Client: How can a small helical binder grip a surface where a few greasy side chains lie among many charged ones? That is the problem posed by this HTH merR-type domain-containing protein from Cyanophyceae.

The target sequence is: MEKQFFTSKQAAQMTGCTLRQLQYWREKEVIVPTINGTGTGRSVYYSRSEVMELAVMEYCLKVGLNFEAAAATVKRLKDEGLILTNDEKAPRRFMLCWDGIKGRLTFMEFELKKAIALLEKGKAIIPVWLDEIYQGLSLKV

The starting binder is: MSKRRKRRLRRLLYKRYKKAERRLAKQAIESGDEEAYEEEFEEAHREYMRALRAVNDADDDDDD

Predicted complex (target, then binder):
């Protein structure tokens, strides 16, 4: 039996986020829980996919991305349906690469040869490996 | 189908899936069983993924 939704306390414990981070990200509409009570006594519940979004956000912040870059990464993955895809052909590993022309990190599928070439040029690379992030969660408790 | 239309459709499919997920979550919470409706949750997710794959596989025409 797989648990389908989580309280804020459960989601924070599973991902390593703080409750304050979860609240801030709700207010900023970065990660909005499936059940988002706004009145007194109302509960907040995150879905399985939203817990994974929290884990990706936490990973991005821990490796040094600022809030905007981390949020953009989560949004990109969410919009493309990659967070908890069941498509075995869908890519699972990505990288963020510094693009000096755009003045920001750009998002692409992880490719070892390209990553090596960029590193040889001294470019910043941040891997985002969804399979590793997922394995670090307790979604299958 | 243009890249812009594909992005729009992906967002619409996401919203439809989240609506279904919210309905199921409310039912499960009201029942008092956090594991209730597991098959319905999985079916909603499979439907979303199937529709999303169809959008992703549609021919790009590059005109935006």
């Amino acid at each position: 039996m797989e648990k389908q939704f989580f309280t804020s306390k459960q989601a924070a414990q599973m991902t390593g986020c703080t409750l304050r981070q979860l609240q801030y990200w709700r207010e900023k509409e970065v990660i909005v829980p499936t059940i988002n009570g706004t009145g007194t006594g109302r509960s907040v519940y995150y879905s399985r996919s939203e817990v994974m979004e929290l884990a990706v956000m936490e990973y991005c912040l821990k490796v040094g991305l600022n809030f905007e870059a981390a949020a953009a990464t989560v949004k990109r993955l969410k919009d493309e349906g990659l967070i908890l895809t069941n498509d075995e052909k869908a890519p699972r590993r990505f990288m963020l690469c510094w693009d000096g022309i755009k003045g920001r990190l750009t998002f692409m599928e992880f490719e070892l040869k390209k990553a090596i070439a960029l590193l040889e040029k001294g470019k910043a690379i941040i891997p985002v490996w969804l399979d590793e992030i997922y394995q670090g969660l307790s979604l299958k408790v | 189908m243009s890249k812009r239309r594909k992005r729009r459709l992906r967002r619409l499919l996401y919203k439809r899936y989240k609506k279904a997920e919210r309905r199921l979550a409310k039912q499960a919470i009201e029942s008092g069983d956090e594991e209730a409706y597991e098959e319905e949750f999985e079916e909603a997710h499979r439907e979303y993924m199937r529709a999303l794959r169809a959008v992703n596989d549609a021919d790009d025409d590059d005109d935006d």

Consultant: It has to cover nonpolar groups while finding partners for the charges nearby. Every structure and binding effect here is computed, with none measured. Each mutant is compared with the template, the best design so far.

Client: Predict the consequence of changing binder Ile29 to Phe, Glu34 to Asp, Leu52 to Asn and Arg53 to Gln. On the target, Ile29 touches Phe5, Ile35 and Tyr45, Glu34 pairs with Lys3, Leu52 meets Gly81, and Arg53 pairs with Asp87.

Consultant: Probably weaker engagement. Phe29 and Asp34 keep those partners, but the other two only graze the target. Losing packing and a salt bridge on the second helix may explain it.

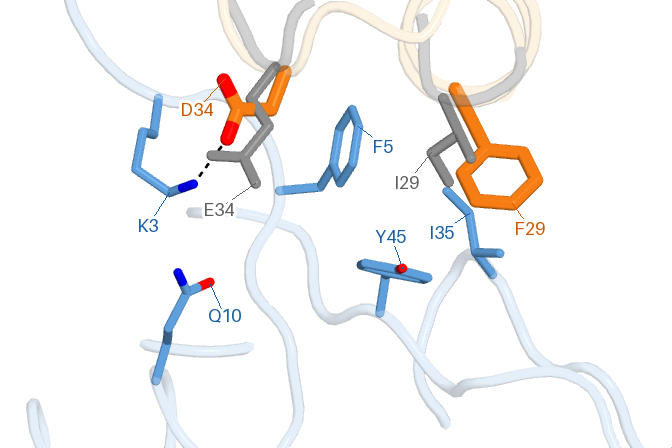
Binder Ile29 to Phe and Glu34 to Asp near target Lys3, Phe5, Ile35 and Tyr45, with old side chains gray, new ones orange and target residues blue. Dashes in these pictures mark polar contacts in a single prediction; the text counts only contacts that most of the models share.

Client: What happens when the binder carries Tyr14 to Thr, Glu21 to Val, Lys26 to Glu and Glu38 to Leu? The originals contact target Lys78, Thr34, Ile35 and the Met1–Glu2 tip, respectively.

Consultant: Binding probably deteriorates sharply. No reliable bound arrangement emerges, so the blame cannot be assigned.

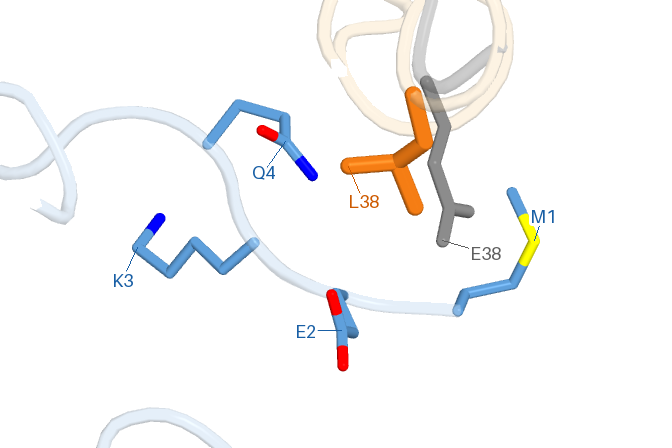
Binder Glu38 to Leu, overlaid on the earlier pose, near target Met1, Glu2, Lys3 and Gln4.

Client: Tell me if binder Arg10 to Trp, Arg11 to His, Glu38 to Arg and Leu52 to Lys compromise binding. Both arginines brush target Asp79, Glu38 lies against Glu2, and Leu52 against Gly81.

Consultant: Yes, predicted binding is badly compromised. Again the binder's placement is uncertain, leaving no contacts to interpret.

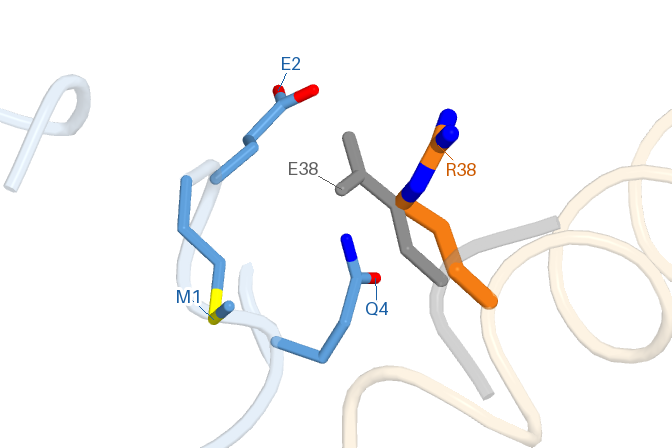
Binder Glu38 to Arg near target Met1, Glu2 and Gln4.

Client: Does binder Glu38 to Ser alone leave binding unchanged? This second-helix glutamate touches target Met1 and hydrogen-bonds to the backbone of Glu2, close to its negative charge.

Consultant: No, predicted binding goes up. Serine keeps the Met1 contact and the hydrogen bond, and likely helps by removing the repulsion. This mutant becomes the template.

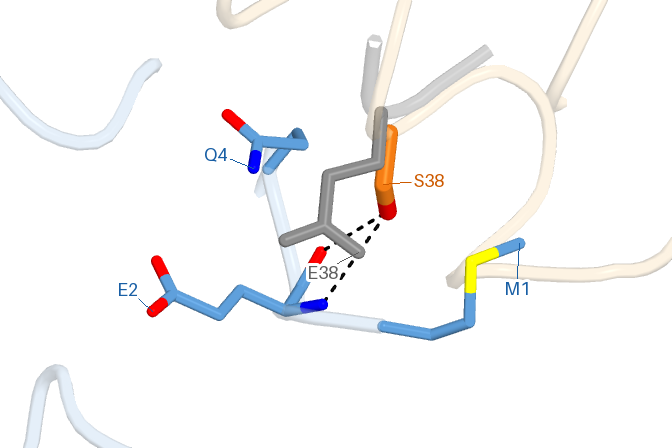
Binder Glu38 to Ser near target Met1, Glu2 and Gln4.

Client: Predict the effect of binder Phe41 to Tyr, one turn along, where the ring rests on target Gln4.

Consultant: Probably weaker engagement. Tyrosine still meets Gln4, but binder Lys18 loses hydrogen bonds to target Ser47 and Ser49. The local contacts don't explain why.

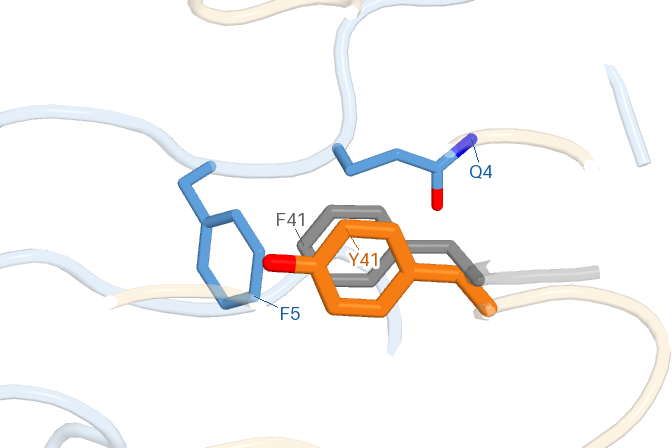
Binder Phe41 to Tyr near target Gln4 and Phe5.

Client: What happens with binder Ala25 to Phe? That first-helix methyl group touches target Ile35.

Consultant: Binding probably deteriorates a great deal. The ring reaches target Phe5, Ile35 and Tyr45, but the binder shifts, losing hydrogen bonds from Glu21, Ser38 and His45. Perhaps the ring crowds a patch that binder Ile29 already occupies.

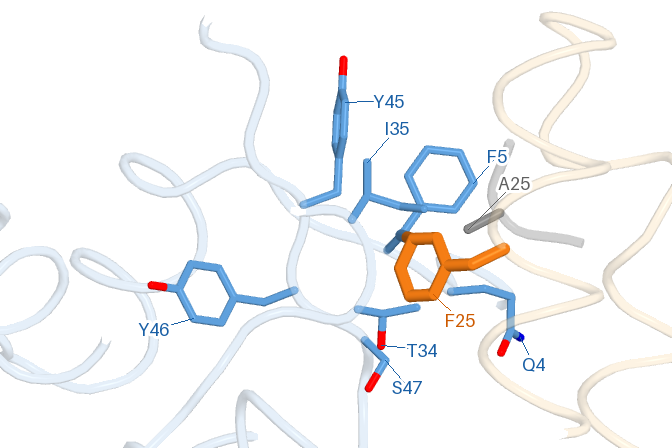
Binder Ala25 to Phe near target Phe5, Thr34, Ile35 and Tyr45.

Client: Tell me if binder Phe41 to Glu, replacing the ring on target Gln4, compromises binding.

Consultant: Yes, severely, by prediction, and no dependable pose is found. Trading a ring for a negative charge near the target's acidic tip may be the cause.

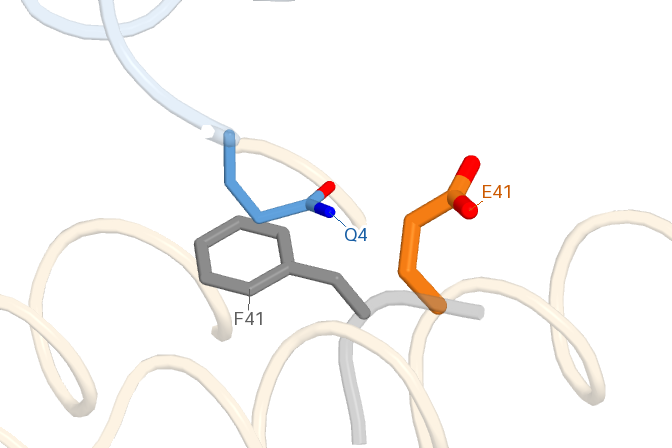
Binder Phe41 to Glu near target Gln4.

Client: Does binder Phe41 to Asn, at that same Gln4 contact, leave binding unchanged?

Consultant: No, it is expected to go down. Asparagine touches target Gln4 and Phe5, while binder Ala28 and Ile29 leave Phe5. A small amide may support the surrounding packing less well than a ring.

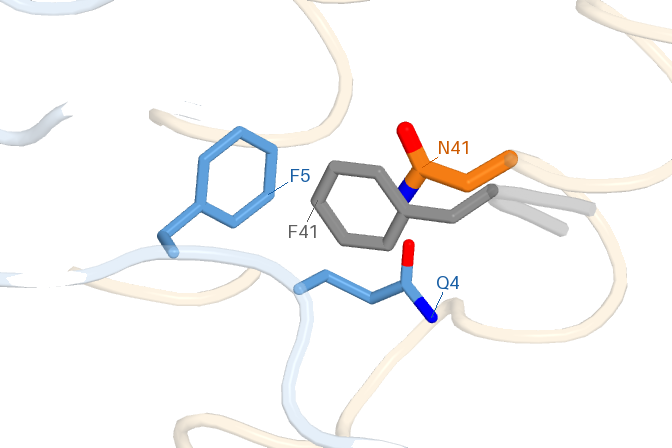
Binder Phe41 to Asn near target Gln4 and Phe5.

Client: Predict the consequence of binder Ile29 to Val. In the template, this first-helix residue lies against target Phe5 and Tyr45.

Consultant: Probably much weaker engagement. Valine touches target Ile35 instead, and binder Glu21 and Arg22 lose their hydrogen bonds to target Thr34. With only alanine at 25, the shorter side chain may leave the aromatic patch underfilled.

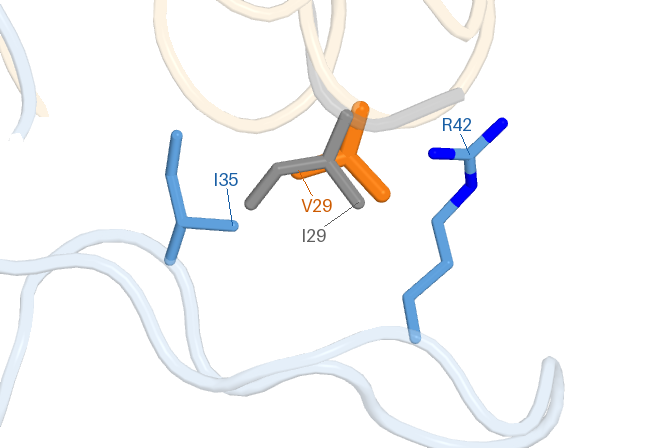
Binder Ile29 to Val near target Ile35 and Arg42, with the old binder overlaid on the new pose.

Client: What happens when the binder combines Ala25 to Phe, Ile29 to Glu, Phe41 to Tyr and Glu42 to Arg? On the target, Ala25 touches Ile35, Ile29 touches Phe5 and Tyr45, Phe41 meets Gln4, and Glu42 sits near Glu2.

Consultant: Binding probably improves, making this the template. Phe25 covers target Phe5, Ile35 and Tyr45, and Tyr41 meets Gln4 and Phe5. Glu29 forms a salt bridge with the target's Arg42, while the binder's own Arg42 pairs with target Glu2.

Phe25 and Tyr41 each lowered predicted binding alone, so context matters. Plausibly Glu29 makes room for the ring while Arg42 turns repulsion into attraction, but no single change can take the credit.

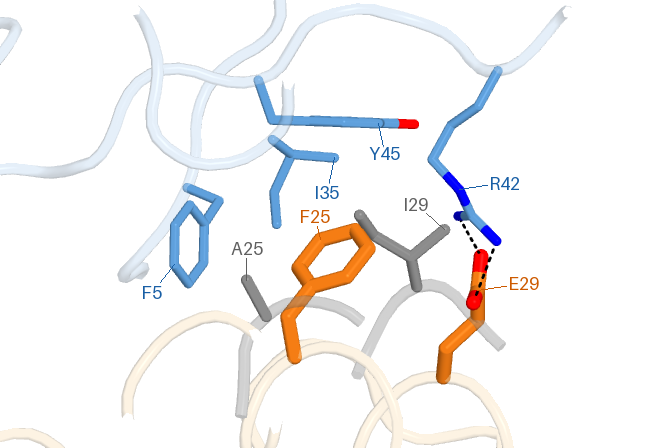
Binder Ala25 to Phe and Ile29 to Glu near target Phe5, Ile35, Arg42 and Tyr45.

Client: Tell me if binder Asn56 to Asp compromises binding. Late in the second helix, it hydrogen-bonds to the backbone of target Asp79.

Consultant: Yes, a large loss is predicted. Aspartate holds no lasting target contact. It cannot donate a hydrogen bond as the amide can, and its charge probably suits this acidic region poorly.

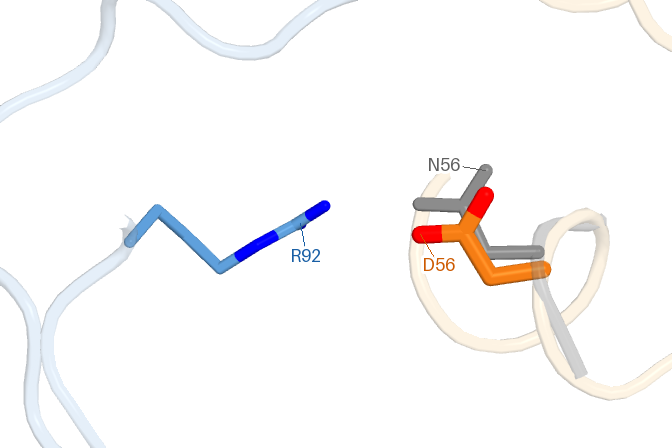
Binder Asn56 to Asp near target Arg92, with the old binder overlaid on the new pose.

Client: Do binder Arg22 to Gln, Glu29 to Trp, Glu34 to Asp and Tyr41 to Met leave binding unchanged? On the target, Arg22 touches Thr34 and Ile35, Glu29 pairs with Arg42, Glu34 now only skims Lys3, and Tyr41 meets Gln4 and Phe5.

Consultant: No, predicted binding falls steeply. The pose moves and the Glu29 salt bridge disappears. Gln22 keeps only target Thr34, and Met41 only Phe5. These losses probably add up.

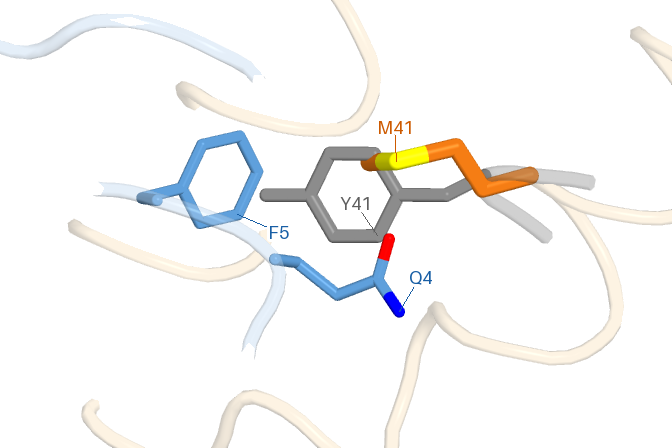
Binder Tyr41 to Met near target Gln4 and Phe5.

Client: Predict the result of binder Glu29 to Asp, Ser38 to Glu, Met49 to Leu and Asn56 to Arg. Their current target partners are Arg42, Glu2, Gly81 and Asp79, respectively.

Consultant: Probably far weaker engagement. Leu49 adds target Thr85, and Arg56 pairs with Asp87, but binder Arg53 loses that partner. Asp29 seems too short for its salt bridge, and Glu38 puts an acid back beside target Glu2. Any of these could contribute.

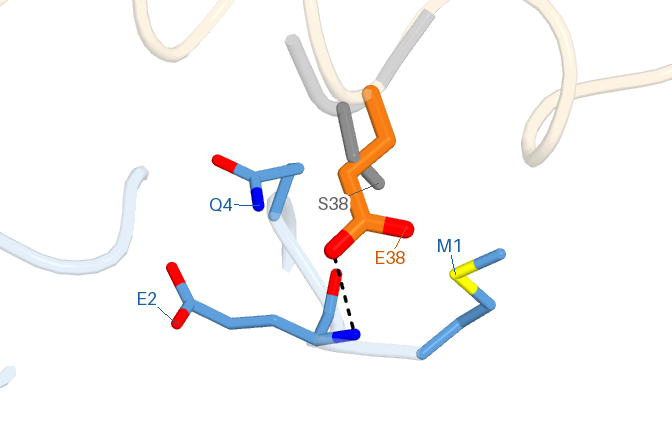
Binder Ser38 to Glu near target Met1, Glu2 and Gln4.

Client: What happens with binder Arg10 to Lys, Arg22 to Glu, Tyr41 to Asn and Arg46 to Ser? On the target, Arg10 touches Asp79, Arg22 spans Thr34 and Ile35, Tyr41 spans Gln4 and Phe5, and Arg46 grazes Asn86.

Consultant: Binding probably deteriorates. Lys10 hydrogen-bonds to the backbone of target Asp79, and Ser46 to Asn86, but Glu22 loses Thr34 and Asn41 loses Phe5. The reduced packing may outweigh the new bonds.

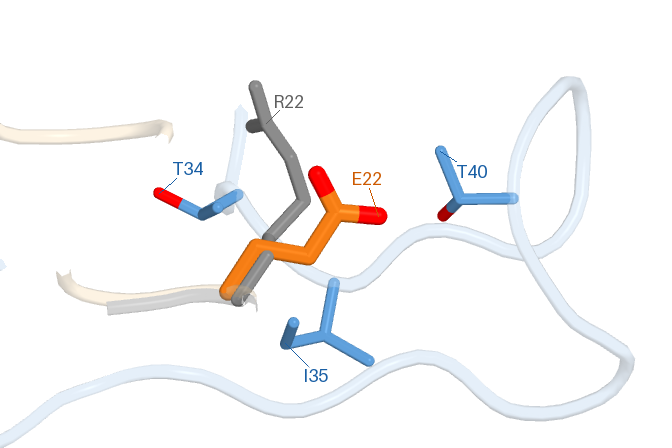
Binder Arg22 to Glu near target Thr34, Ile35 and Thr40.

Client: Tell me if binder Tyr48 to Ser compromises binding. This second-helix residue has no persistent target contact.

Consultant: Yes, heavily, in the prediction. Serine makes no stable contact either, yet the binder repositions and its Lys18 leaves target Thr34. Direct contacts don't explain this, though the ring might brace the binder's helices.

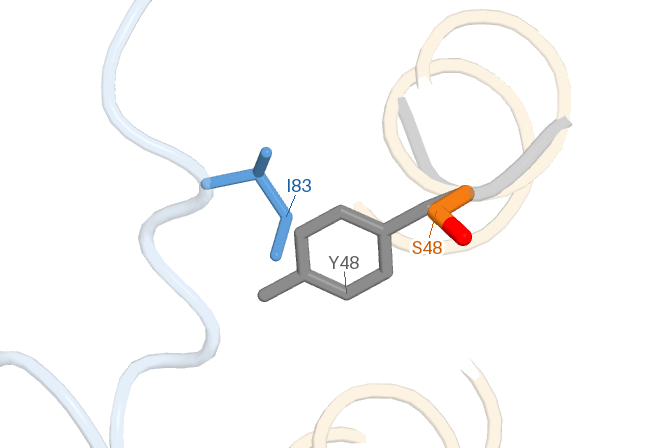
Binder Tyr48 to Ser near target Ile83, with the old binder overlaid on the new pose.

Client: Do binder Phe25 to Tyr, Ser38 to Ala, Tyr41 to Phe and His45 to Lys leave binding unchanged? On the target, Phe25 covers Phe5, Ile35 and Tyr45, Ser38 bonds to the Glu2 backbone, Tyr41 meets Gln4 and Phe5, and His45 touches Leu84.

Consultant: No, computed binding drops greatly. Both rings keep their partners, and Lys45 adds a hydrogen bond to the backbone of target Leu84. However, Ala38 cannot make serine's bond and binder Glu29 loses its salt bridge, which may account for the decline.

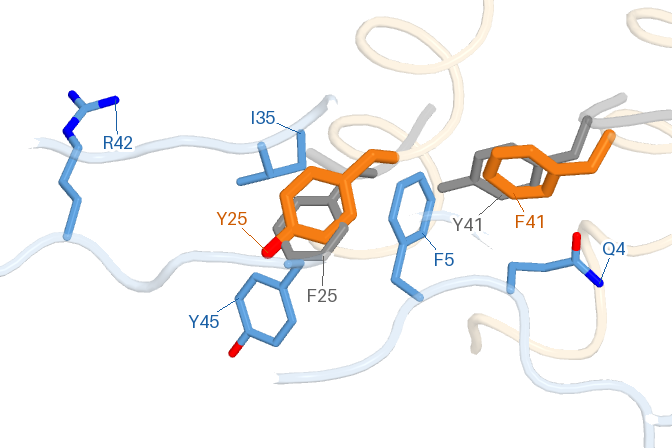
Binder Phe25 to Tyr and Tyr41 to Phe near target Gln4, Phe5, Ile35, Arg42 and Tyr45.

Client: Which design is best overall?

Consultant: The one with Ala25 to Phe, Ile29 to Glu, Glu38 to Ser, Phe41 to Tyr and Glu42 to Arg. It is predicted to bind far better than the start, with a confidently modelled interface.

Its sequence is: MSKRRKRRLRRLLYKRYKKAERRLFKQAEESGDEEAYSEEYREAHREYMRALRAVNDADDDDDD

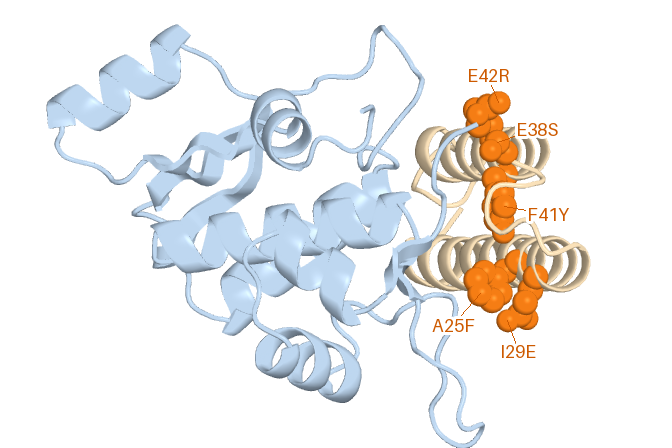
The whole final complex, with the target pale blue, the binder pale orange and side chains that differ from the start as orange spheres.

Client: So what does this target want from a binder?

Consultant: The predictions favor nonpolar cover for target Phe5, Ile35 and Tyr45, best supplied here by binder Phe25 together with Glu29, which reaches target Arg42. At the target's tip, they favor a small hydrogen-bonding residue at binder position 38, a ring at 41 and a positive charge at 42.

The best model also keeps binder Lys18, Glu21 and Arg22 around target Thr34, with Lys18 pairing with Glu50. Binder Tyr14, His45 and Met49 pack against the target, Arg53 pairs with target Asp87, and the Asn56 amide bonds to the Asp79 backbone.

They disfavor acids at binder positions 38, 41 and 56, adding Phe25 alone beside Ile29, and shrinking Tyr48, even though it makes no lasting contact with the target.